Interviewer: The target is the Clp protease ClpB from Gammaproteobacteria, possibly just one domain of it: MAGPVVDLDVSDLEPPEPLLRTLAALKQLPEGHYLRMIHRMKPHLLYEHLPDLGFLADTREGRDGRCEVYLWREGDAAAAQAASQASAGLPPWRE

The starting minibinder is: SLSVEQLAEKIKAVNSKFKARGGKMTVSELMRIAQEEQGFSREEAIFAVEAVFWVHDLKMSEEEAEAVFRRTAEFIAKLRQ

A model of the two together, with the target as the first chain:
Amino acid sequence: MAGPVVDLDVSDLEPPEPLLRTLAALKQLPEGHYLRMIHRMKPHLLYEHLPDLGFLADTREGRDGRCEVYLWREGDAAAAQAASQASAGLPPWRE
Amino acid sequence: SLSVEQLAEKIKAVNSKFKARGGKMTVSELMRIAQEEQGFSREEAIFAVEAVFWVHDLKMSEEEAEAVFRRTAEFIAKLRQ
């Protein structure tokens, strides 16, 4: 049974593709789902878009050292809870 | 209209400001520089500044950074069409 995660791995892509692909995925994100975006670095410019788009983010260090960004629609309690459960075992992203 | 090379030089100029500050500038500061000093629209500045952070965070060589800036400039040129 498919879970509430939409996976997007942009870690092999170069600008502008990581940002473009992430914004496109957020636009299509179903209710009750969160996006797990895998990146080589913190997506600095993405966060500037999130308030206007109505999304929240939680940025974690993945077990392989890559950046894992968990994204969900503000007000989507099911997505928020699922994202929190999925990210709970990971430390906050390093600076 | 500006060429891809001219656009890439503008992105490089934003990067030079970032490097001169030791990579200690905020997104807001870099966005302002890209828009006010280099004439990028807000949408264009988003991608230019993303490229600048990209080359910084991944510790790219000058040669690698110029390739990123050219690719970004190509994208910005398409936005202007």

Designer: All structures and binding changes here are computed predictions, not measurements.

Interviewer: Consider A51V/F53L. Binder A51 grazes target P15, and F53 rests on target H44 and L45. Does this raise, lower or preserve binding?

Designer: It sharply lowers predicted binding, leaving no reliable pose. Lost aromatic surface or crowding by valine could be responsible. We keep the starting design.

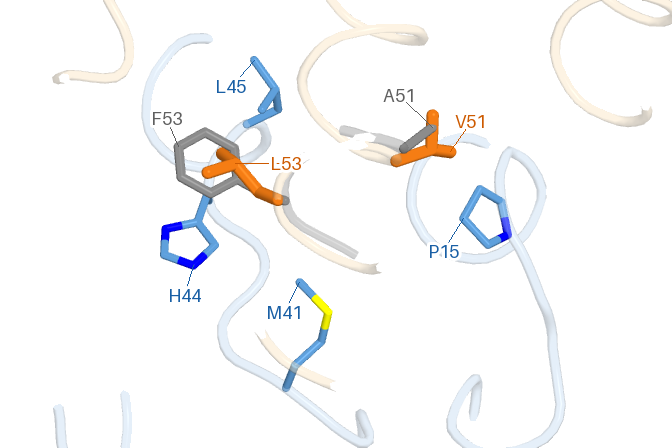
A51V/F53L overlaid on the earlier pose near target P15, M41, H44 and L45, with old side chains gray, new ones orange and target residues blue. Here and below, any dashes link polar atoms that lie close in one sampled model; the description keeps to bonds found in a majority of the models.

Interviewer: Summarise the consequence of I46H/E62D. Binder I46 lies against target L45 and H49, while E62 has no steady contact.

Designer: Predicted binding is enhanced, making this the current lead. H46 keeps both neighbours and binder M31 gains target L45, though a few contacts disappear, including binder E50's hydrogen bond to the L45 backbone. D62 stays off the interface. The contacts don't explain the gain, and neither substitution is isolated.

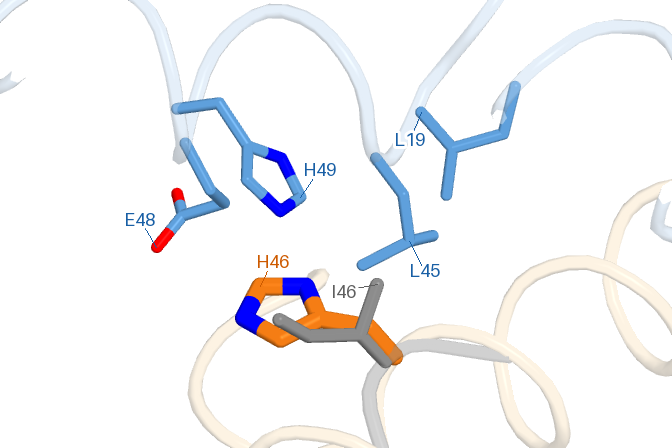
I46H beside target L19, L45, E48 and H49.

Interviewer: What verdict would you give V27K/R71M? Binder V27 touches target H44 and E48, and R71 forms a salt bridge with target E14.

Designer: Very unfavourable; modelled binding plunges, with no dependable pose. Methionine cannot form that bridge, and lysine may fit poorly in valine's place, but their effects can't be separated.

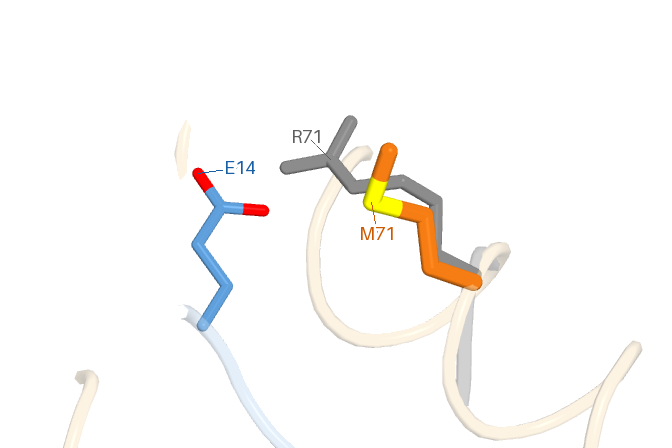
R71M overlaid on the earlier pose near target E14.

Interviewer: Binder W54 covers target E14, P15 and M41. Does W54Q compromise recognition?

Designer: Yes, predicted recognition suffers. Glutamine still touches P15 and M41 and hydrogen-bonds to E14, but binder R71 loses its salt bridge. The new bond probably can't replace a broad ring.

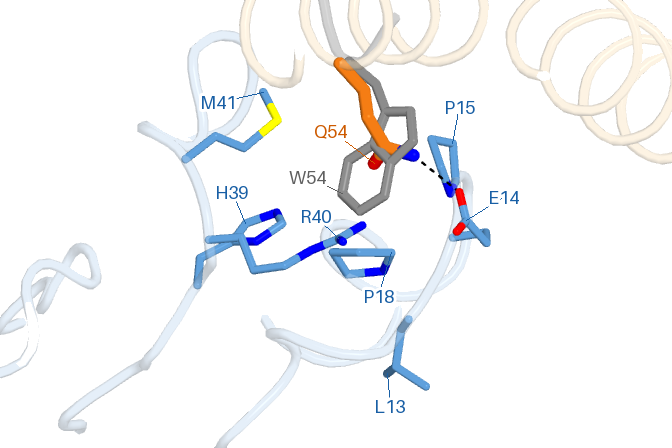
W54Q among target L13, E14, P15, P18, H39, R40 and M41.

Interviewer: Would F53M/L58I bind any differently from the current lead? Binder F53 sits on target H44 and L45, and L58 on target R40.

Designer: Yes, far more weakly in the prediction, with no trustworthy pose. Both variants lacking F53 fare badly, suggesting its ring matters, though each carries a second substitution.

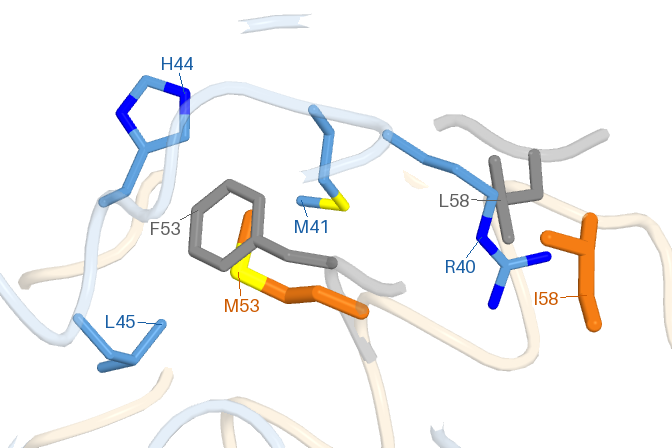
F53M/L58I with target R40, M41, H44 and L45.

Interviewer: Binder F47 spans target P16, L19 and L20. Does F47L raise, lower or preserve binding?

Designer: It greatly lowers computed binding. Leucine reaches only P16, and binder M31 loses target L45, although W54 picks up target P18. Leucine seems too small to cover this hydrophobic patch.

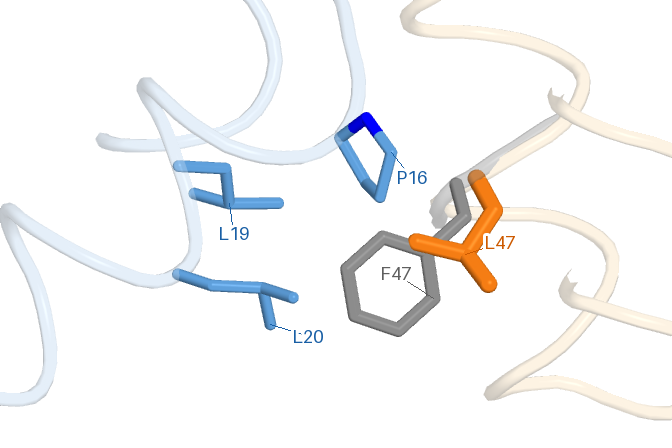
F47L facing target P16, L19 and L20.

Interviewer: And the consequence of F47M, replacing the same ring on those three residues?

Designer: Reduced predicted binding, though less drastically. Methionine also retains only P16, and M31 again loses L45. Hydrophobicity alone apparently isn't enough without the ring's breadth.

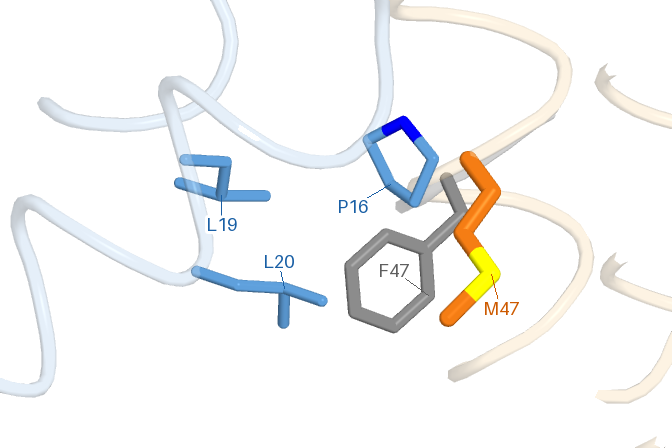
F47M facing target P16, L19 and L20.

Interviewer: What is your verdict on F75L? Binder F75 leans on target P16 and L20.

Designer: Unfavourable; expected binding falls steeply. Leucine keeps only P16, binder F47 loses target L19 and L20, and M31 loses L45. The ring at 75 may help hold F47 in place.

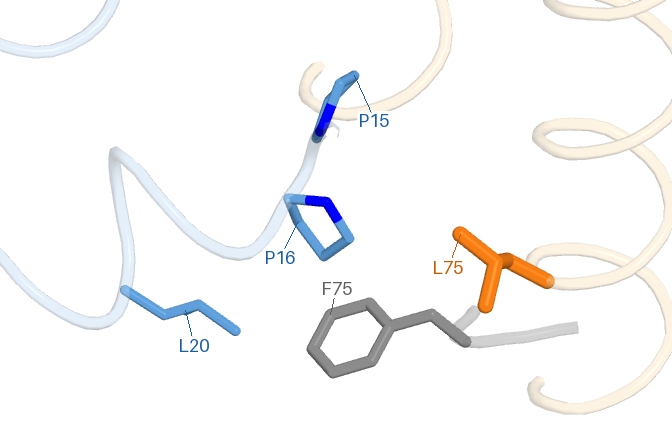
F75L near target P15, P16 and L20.

Interviewer: Does E50R/D57S compromise recognition? Binder E50 touches target L45, while D57 contacts target M41 and hydrogen-bonds to H44.

Designer: Yes, severely in the model, and no convincing pose emerges. Arginine adds bulk and reverses the charge, while serine may not reach H44. Either could be costly.

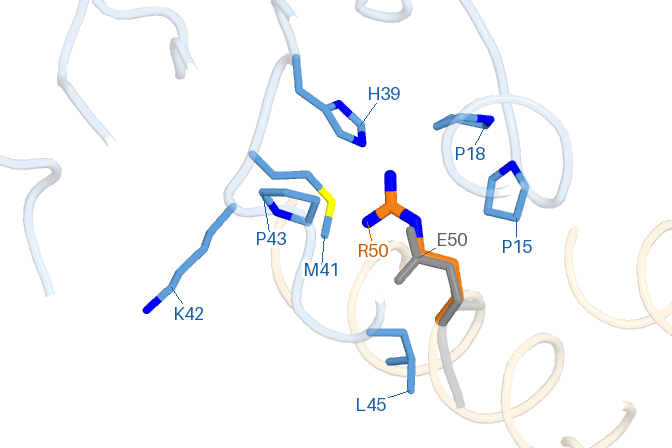
E50R overlaid on the earlier pose amid target P15, P18, H39, M41, K42, P43 and L45.

Interviewer: Would W54Y change binding? The binder's tryptophan still lies over target E14, P15 and M41.

Designer: Yes, it is predicted to bind more strongly and becomes the current lead. Tyrosine keeps those contacts and adds a hydrogen bond to target R40, while binder E50 gains target L19. Combining a ring with a hydroxyl probably suits this partly polar surface.

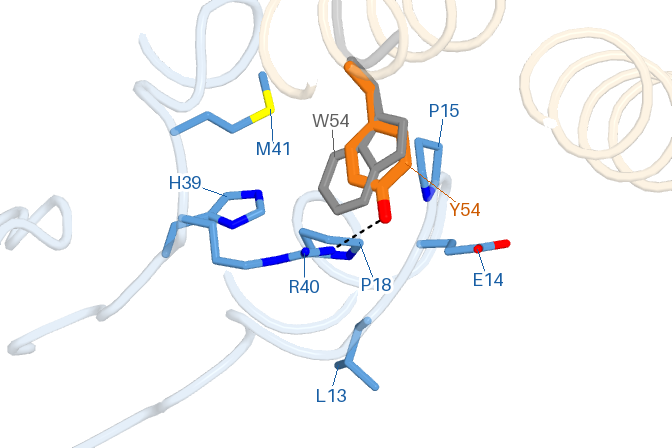
W54Y among target L13, E14, P15, P18, H39, R40 and M41.

Interviewer: Consider Y54D, replacing that tyrosine on E14, P15, M41 and R40. Which way does binding go?

Designer: Far down in the prediction, with no credible pose. Aspartate removes the ring and may repel target E14. Together with glutamine, it suggests this position needs aromatic coverage.

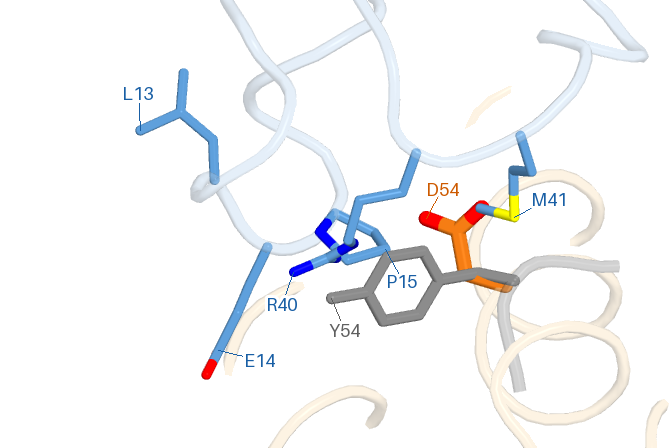
Y54D near target L13, E14, P15, R40 and M41.

Interviewer: Summarise D57T/T72R. Binder D57 contacts target M41 and hydrogen-bonds to H44, and T72 brushes target P15.

Designer: Greatly reduced computed binding, in a different pose. T57 now skims target L20 and L23, and R72 meets L45. Losing the H44 bond may contribute, but so may the bulky arginine.

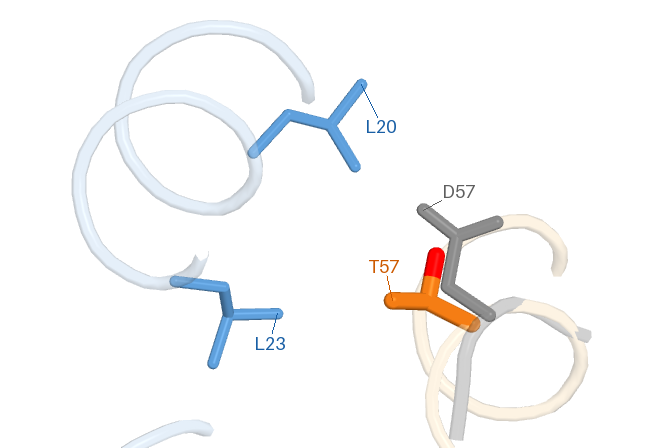
D57T near target L20 and L23, with the old binder overlaid on the new pose.

Interviewer: Your verdict on H46Y? In the current lead, binder H46 touches target L45 and hydrogen-bonds to E48.

Designer: Neutral; predicted binding is about flat, so histidine stays. Tyrosine lies against target L45, E48 and H49, and binder A51 gains target P15. Extra packing may offset the lost bond.

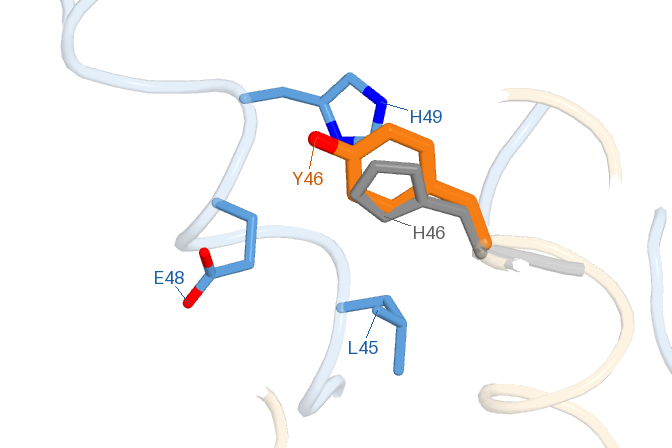
H46Y beside target L45, E48 and H49.

Interviewer: Does R71K compromise recognition, given binder R71's salt bridge to target E14?

Designer: No, modelled recognition is essentially unaffected. Lysine only grazes target E14 and P15, so the bridge appears dispensable, at least with a positive charge retained. We keep arginine.

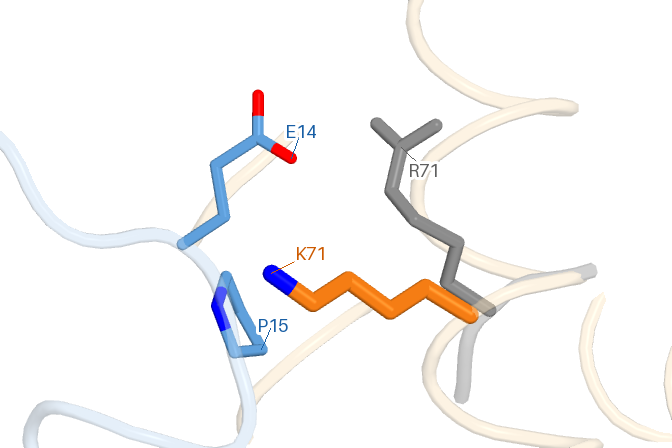
R71K near target E14 and P15.

Interviewer: Binder E50 now touches target P15, L19 and L45. Would E50D bind any differently?

Designer: Yes, more strongly by prediction, so it becomes the current lead. Aspartate touches only L45, which binder V27 now reaches too. A shorter acid may keep its charge clear of hydrophobic residues, though the contacts don't settle this.

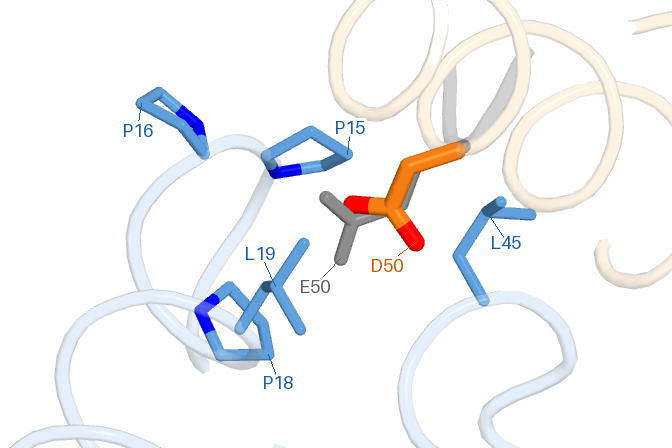
E50D among target P15, P16, P18, L19 and L45.

Interviewer: Consider F75H/K78R. Binder F75 rests on target P16 and L20, and K78 has no lasting contact. Is binding raised, lowered or preserved?

Designer: Roughly preserved in the model, and the current lead stands. Histidine keeps both contacts, while R78 stays off the interface. Given leucine's result, a flat ring may matter more here than hydrophobicity.

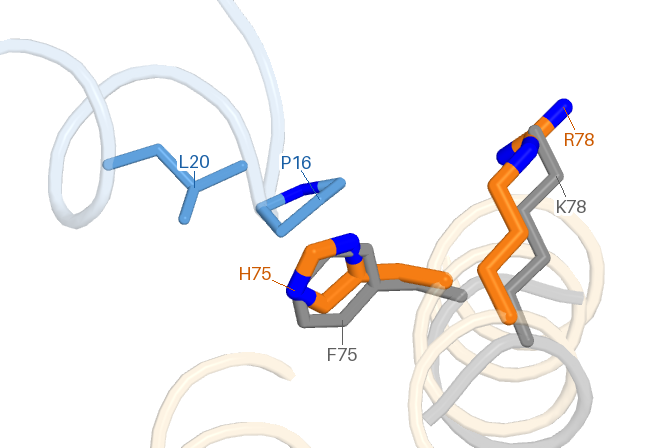
F75H/K78R with target P16 and L20.

Interviewer: Which design is best overall?

Designer: The one carrying I46H/E50D/W54Y/E62D, predicted to bind far better than the start, with a confidently modelled interface: SLSVEQLAEKIKAVNSKFKARGGKMTVSELMRIAQEEQGFSREEAHFAVDAVFYVHDLKMSDEEAEAVFRRTAEFIAKLRQ

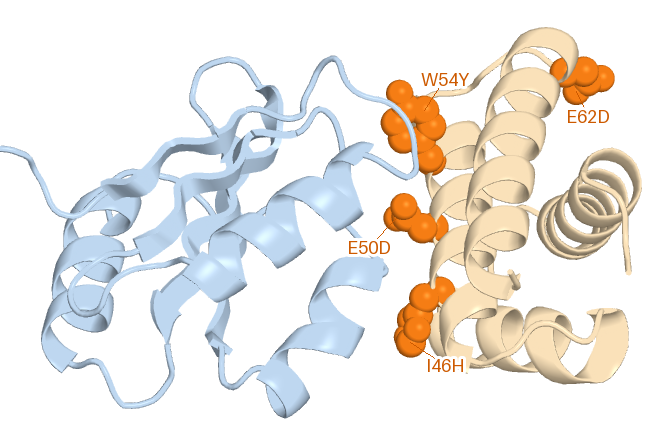
The final complex, with the target pale blue, the binder pale orange and side chains differing from the start as orange spheres.

Interviewer: What does this target want from a binder?

Designer: The predictions favor rings along the binder's third helix and at 75 on its fourth. Phenylalanine at 47 covers target P16, L19 and L20, backed by phenylalanine or perhaps histidine at 75. Tyrosine at 54 covers target E14, P15, H39 and M41 while hydrogen-bonding to R40 and the L13 backbone.

Around target H44 and L45, they favor a short acid at binder position 50 and accept histidine or tyrosine at 46. Binder V27, F53 and D57 look worth keeping, though each changes only in paired substitutions. Opposite target E14, arginine and lysine serve about equally at 71.

They disfavor leucine or methionine at 47, leucine at 75, and glutamine or aspartate at 54, all of which trade away a ring that lies against the target.